A nanobody against a fungal CENP-V/GFA domain protein

The target is a CENP-V/GFA domain-containing protein from the mushroom family Agaricaceae, and the sequence used may be just one domain of it.

Target sequence: MSTKTELAEVRRGSCLCGAVRYEVQGDPIRFMTCHCINCRKATGTAFMSNGLFPRNVAQRFRLVSGQEKLKVFLDKGTTSGVPLSRHFCRECGSNVVNVSKDPEKSKQYIAVAMGSLDDDMHWLPTGQFFPEQKRHWVVGIHMAEAKPT

The site lies mainly on β-strands, which present Phe61, Leu63, Leu70, Val72, Leu74 and His87. Gln67 belongs to a helix, and Arg55, Pro83 and Lys101 lie in loops. The binder is a 124-residue nanobody, numbered sequentially along its chain rather than by an antibody convention.

Starting nanobody: QVQLQESGGGLVQAGESLRLSCAASGGTSSLFEMGWFRQAPGKEREFVASIELRDGTTYAMDFVKGRFTISRDNSKNTLYLQMNSLKPEDTAVYYCAANRNVPGSTDPSDYTYWGQGTQVTVSS

All structures and binding outcomes described here are computational predictions, not experimental measurements. At the start, CDR1 rests against target Leu63, Gln67 and Leu70. CDR2 makes polar contacts with target Lys101 and the backbone of Gln67 and Leu70, while CDR3 lies over the strands around Phe61. Each design is made from, and compared with, the best so far, called the working design.

1. T57W ranks higher than the starting nanobody. In CDR2, the small hydroxyl group of Thr57 forms a hydrogen bond with target Lys101. Tryptophan gives up that bond and lays its ring against target Leu74, Pro83 and Lys101. Binder Asp55 also gains contacts with target Leu74 and Ser85, although CDR3 loses some of its own. The broad indole probably helps by covering nonpolar surface that threonine cannot reach. This becomes the working design.

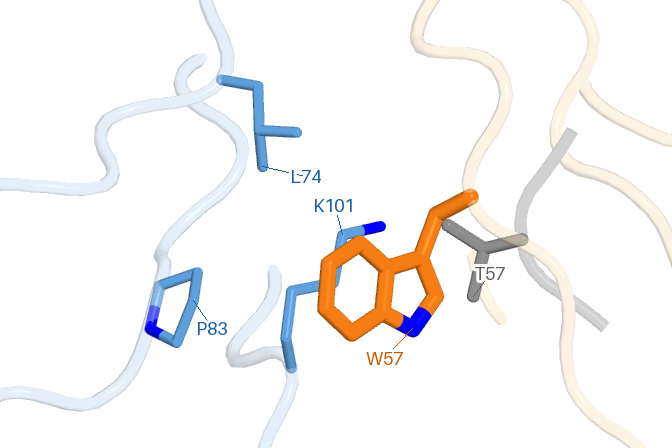
T57W beside target Leu74, Pro83 and Lys101, with the old side chain in gray, the new one in orange and target residues in blue. Here and below, any dashes link polar atoms that lie close in one sampled model; the text follows the consensus of the predictions, so the two can differ.

2. E52V ranks far lower. Glu52 of CDR2 forms a salt bridge with target Lys101, and with valine in its place the calculation finds no reliable binding arrangement. The likely cause is that a hydrocarbon side chain cannot compensate the lysine's charge.

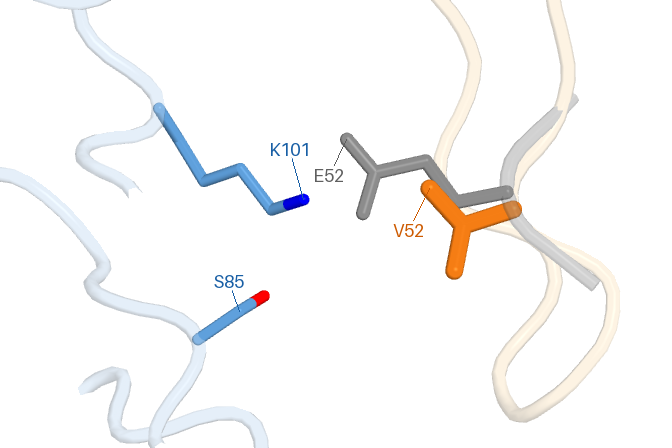
E52V, superimposed on the earlier design's pose, with target Ser85 and Lys101.

3. G104L is predicted to be deleterious. The backbone of Gly104 in CDR3 hydrogen bonds to target Ser106. Leucine instead bonds through its backbone to target Arg55 and touches Val99, Lys101 and Ser106, while binder Arg100 loses its hydrogen bonds to target Gln67. Fitting a bulky group here may displace the loop at a cost the new packing does not repay.

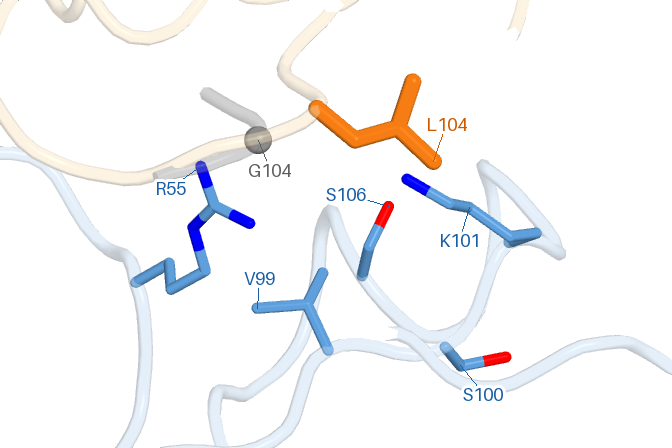
G104L among target Arg55, Val99, Ser100, Lys101 and Ser106.

4. R54K is predicted to be neutral. Arg54 of CDR2 hydrogen bonds to the backbone of target Gln67 and Leu70 and lies against Val72. Lysine does the same, though a few contacts lapse elsewhere. Another long side chain ending in a hydrogen-bond donor apparently serves as well as arginine. The working design is unchanged.

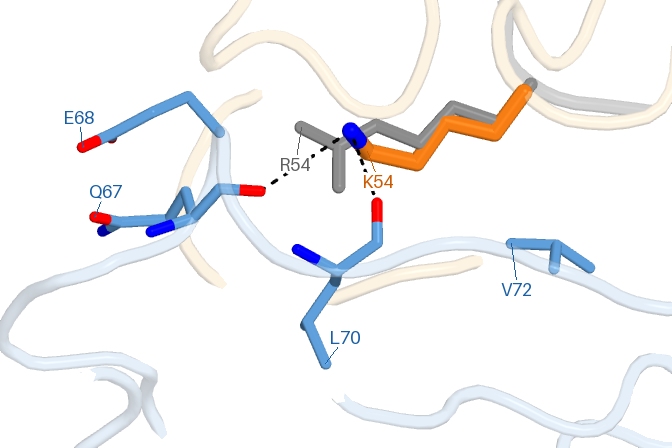
R54K near target Gln67, Glu68, Leu70 and Val72.

5. V102I leaves the ranking about where it was. Val102 of CDR3 touches target Phe61. Isoleucine extends this to Leu63, His87, Val97 and Val99 and adds a backbone hydrogen bond to Arg55, but binder Arg100 lets go of target Gln67. The gains and losses may cancel, and valine is retained.

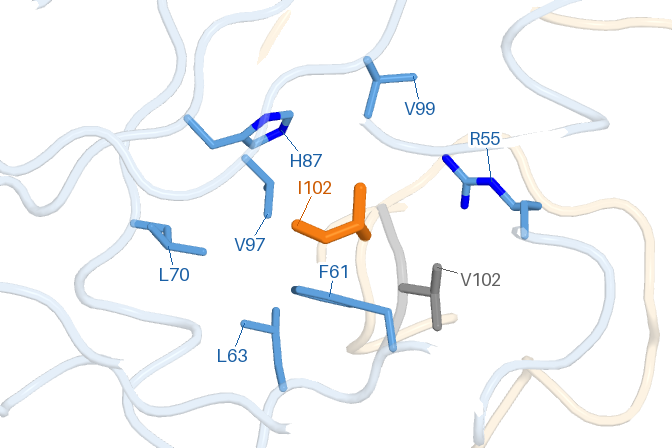
V102I with target Arg55, Phe61, Leu63, His87, Val97 and Val99.

6. E52D ranks about level with the working design. Aspartate is shorter than glutamate by one methylene but still forms the salt bridge with target Lys101, and binder Trp57 loses contact with target Leu74 at no evident cost. Set beside the valine result, this suggests that negative charge matters more here than exact length. Glu52 stays.

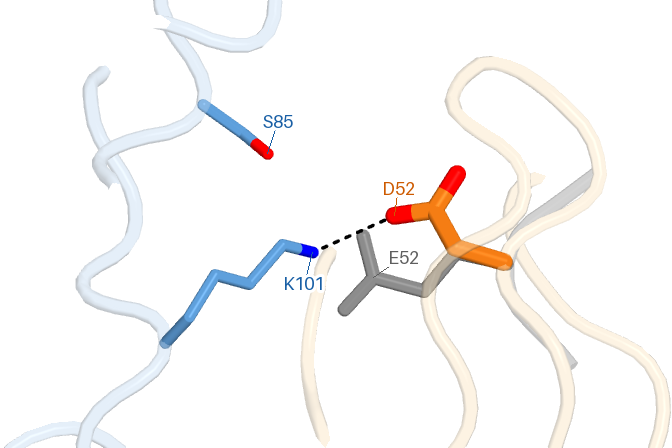
E52D next to target Ser85 and Lys101.

7. R54S underperforms badly in silico. Arginine reaches the backbone of target Gln67 and Leu70, whereas the serine variant yields no trustworthy complex. Serine can donate a hydrogen bond, but it is probably too short to reach this backbone or to cover target Val72.

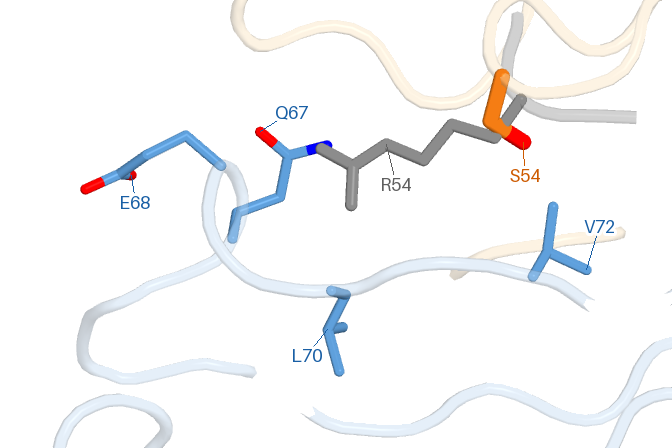
R54S with target Gln67, Glu68, Leu70 and Val72.

8. P103V is strongly disfavored by the calculation. Pro103 of CDR3 sits against target Leu63 and His87, and its backbone hydrogen bonds to Arg55. With valine, the nanobody cannot be placed with confidence. Both residues are nonpolar and similar in size, so the difference may lie in proline's ring, which restricts the backbone and could hold the loop in shape.

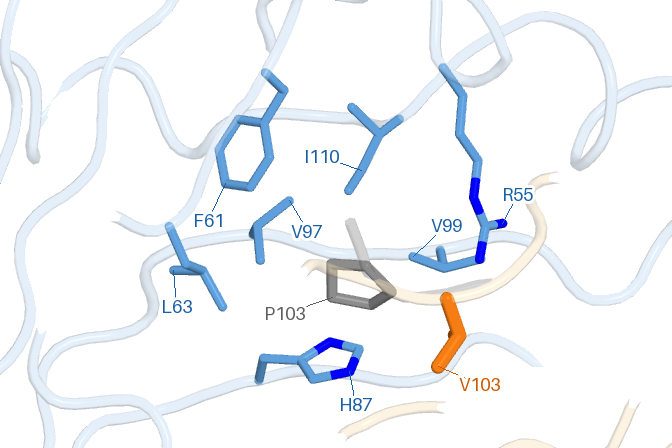
P103V amid target Arg55, Phe61, Leu63, His87, Val97, Val99 and Ile110.

9. F32V ranks much worse. The ring of Phe32 in CDR1 covers target Leu63, Gln67 and Leu70, while valine only grazes Gln67. Despite some new contacts elsewhere, CDR2 also suffers: Arg54 loses its bond to the target Gln67 backbone, and Asp55 parts from target Leu74 and Ser85. Valine appears too short to reach the nonpolar patch at Leu63.

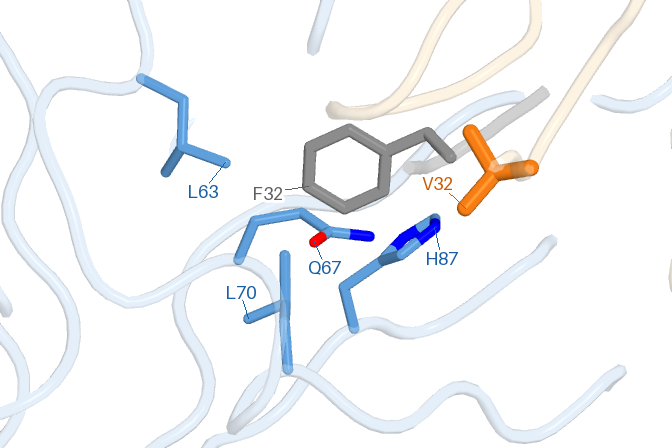
F32V facing target Leu63, Gln67, Leu70 and His87.

10. V102Y ranks lower. Where valine touches target Phe61, tyrosine also contacts Arg55 and Ile110 and hydrogen bonds to the Phe61 backbone. Its binder neighbors, however, both leave target Leu63: Asn101 loses a backbone hydrogen bond and Pro103 its packing. A position that accepts isoleucine may lack room for an aromatic ring unless the loop moves.

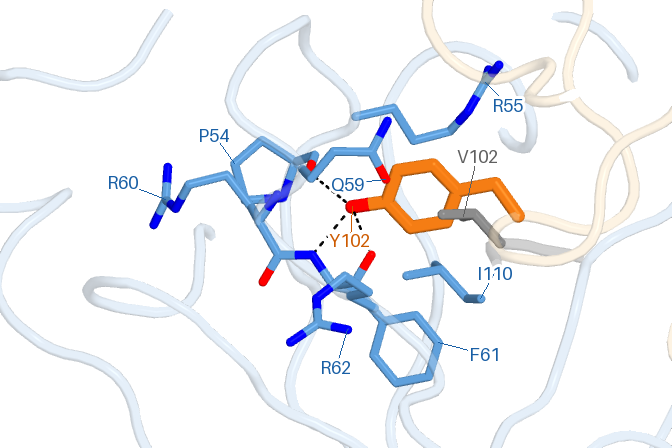
V102Y with target Arg55, Gln59, Arg60, Phe61, Arg62 and Ile110.

11. F32V + R54K is predicted to be strongly deleterious. Phe32 and Arg54 both engage target Gln67 and Leu70, and with both replaced no dependable complex emerges. Since R54K alone is neutral and F32V alone ranks far lower, the valine is probably responsible.

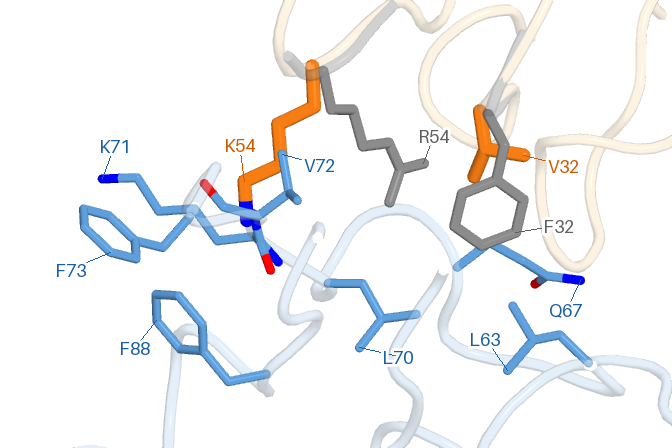
F32V + R54K, overlaid on the earlier design's pose, with target Leu63, Gln67, Leu70, Lys71 and Val72.

12. E52R + S109Y falls far below the working design in rank. Before the change, Glu52 pairs with target Lys101 and the backbone of Ser109 in CDR3 hydrogen bonds to target Gln59. Afterward the binding arrangement is uncertain. Arginine facing a lysine should be repulsive, which fits the other results at position 52, but neither substitution is tested alone and the tyrosine's share is unknown.

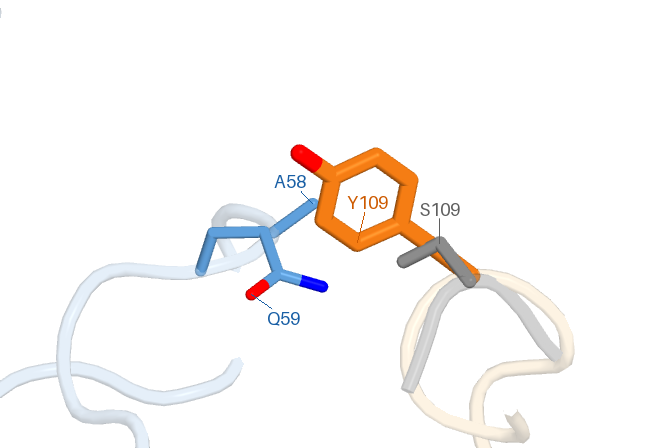
S109Y, laid onto the earlier design's pose, beside target Ala58 and Gln59.

13. W57E is heavily disfavored by the calculation. Tryptophan covers target Leu74, Pro83 and Lys101, and the glutamate variant has no convincing placement on the target. A nearby lysine evidently does not guarantee that an acid will suit. Glutamate removes the nonpolar surface and may crowd negative charge beside binder Glu52 and Asp55.

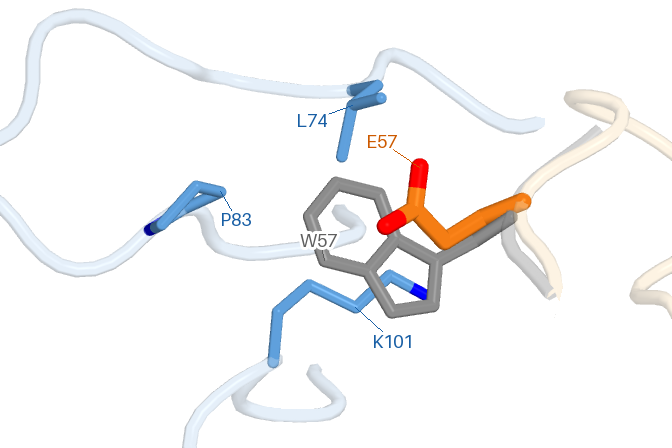
W57E, superimposed on the earlier design's pose, with target Leu74, Pro83 and Lys101.

14. R54N ranks far worse. Arginine's bonds to the backbone of target Gln67 and Leu70 give way to a complex too uncertain to interpret. Asparagine has a good hydrogen-bonding group, but like serine it holds that group close to the main chain, so insufficient reach is again a plausible explanation.

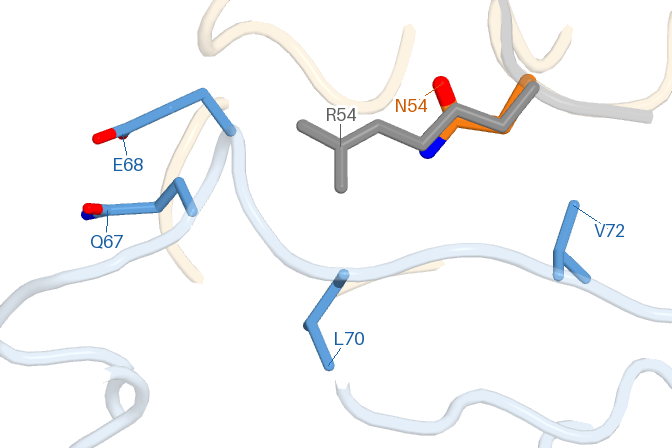
R54N near target Gln67, Glu68, Leu70 and Val72.

15. R54Q outperforms the working design in silico. Arginine bonds to the backbone of target Gln67 and Leu70, whereas glutamine bonds to that of Leu70 and Val72 and rests against Lys71 and Val72. Elsewhere, binder Ser30 comes to touch target Gln67 and Glu68, Val102 reaches target Arg62, and Trp57 leaves target Leu74. Positive charge therefore seems dispensable at position 54. Glutamine's amide, one methylene farther out than asparagine's, can both donate and accept hydrogen bonds, which probably suits the exposed backbone of a strand. This becomes the working design.

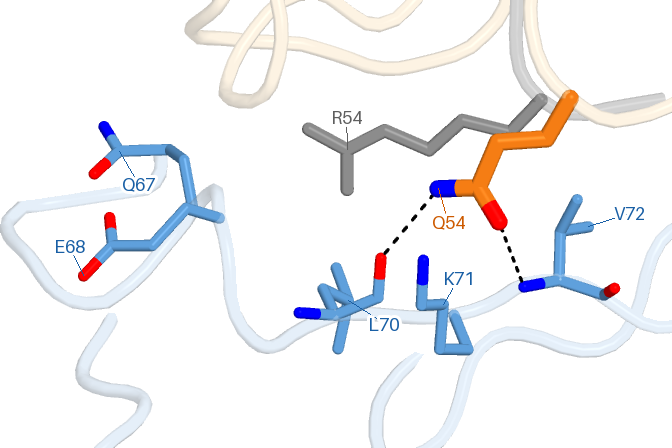
R54Q alongside target Gln67, Glu68, Leu70, Lys71 and Val72.

16. F32L + R100N ranks better still. Leu32 keeps phenylalanine's contact with target Leu63 but not those with Gln67 and Leu70. In CDR3, Asn100 preserves the backbone hydrogen bond to target Gln67 and drops the one made by arginine's side chain. Binder Ser30 also withdraws from target Gln67 and Glu68. Leucine seems to have the reach that valine lacks, but these lost contacts do not explain the gain, and neither substitution can be credited separately. Both are carried forward.

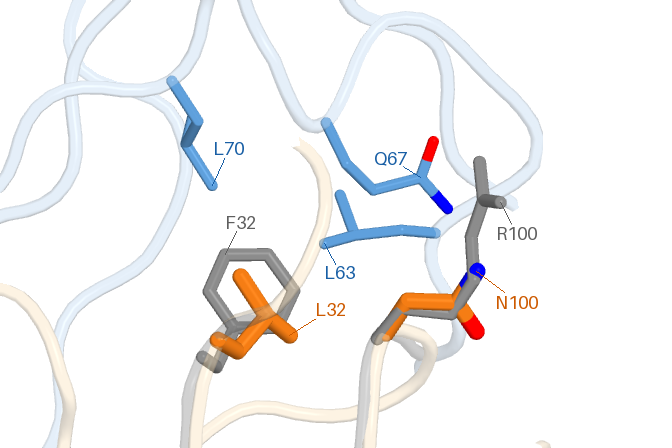
F32L + R100N with target Leu63, Gln67 and Leu70.

The best design overall is F32L + R54Q + T57W + R100N. It ranks far above the starting nanobody, and its interface is predicted with confidence.

Final nanobody: QVQLQESGGGLVQAGESLRLSCAASGGTSSLLEMGWFRQAPGKEREFVASIELQDGWTYAMDFVKGRFTISRDNSKNTLYLQMNSLKPEDTAVYYCAANNNVPGSTDPSDYTYWGQGTQVTVSS

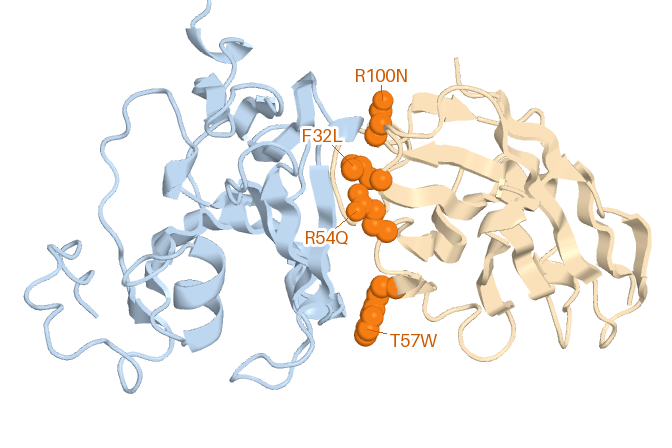
The whole final complex, with the target in pale blue, the binder in pale orange and the side chains that differ from the start as orange spheres.

For this target, the predictions favor a CDR2 that meets both the charge and the nonpolar surface around target Lys101. Binder position 52 calls for an acid, either glutamate or aspartate, with Asp55 also pairing with the lysine. Position 57 does best with tryptophan against target Pro83 and Lys101. Position 54 needs a polar side chain long enough to reach the target backbone around Leu70, with glutamine preferred to arginine or lysine.

In CDR1, the calculation favors a nonpolar side chain at position 32 that reaches target Leu63, either phenylalanine or leucine, the latter tested only with Asn100. In CDR3, it favors valine or isoleucine at 102 against target Phe61, followed by proline at 103 and glycine at 104, with the loop's backbone bonding to target Arg55, Leu63 and Gln67.

The predictions argue against losing the acid at 52, adding one at 57, using short side chains at 32 or 54, and replacing Pro103 with valine. They also disfavor a bulky residue such as tyrosine at 102 or leucine at 104, where new local contacts come with losses elsewhere in the interface.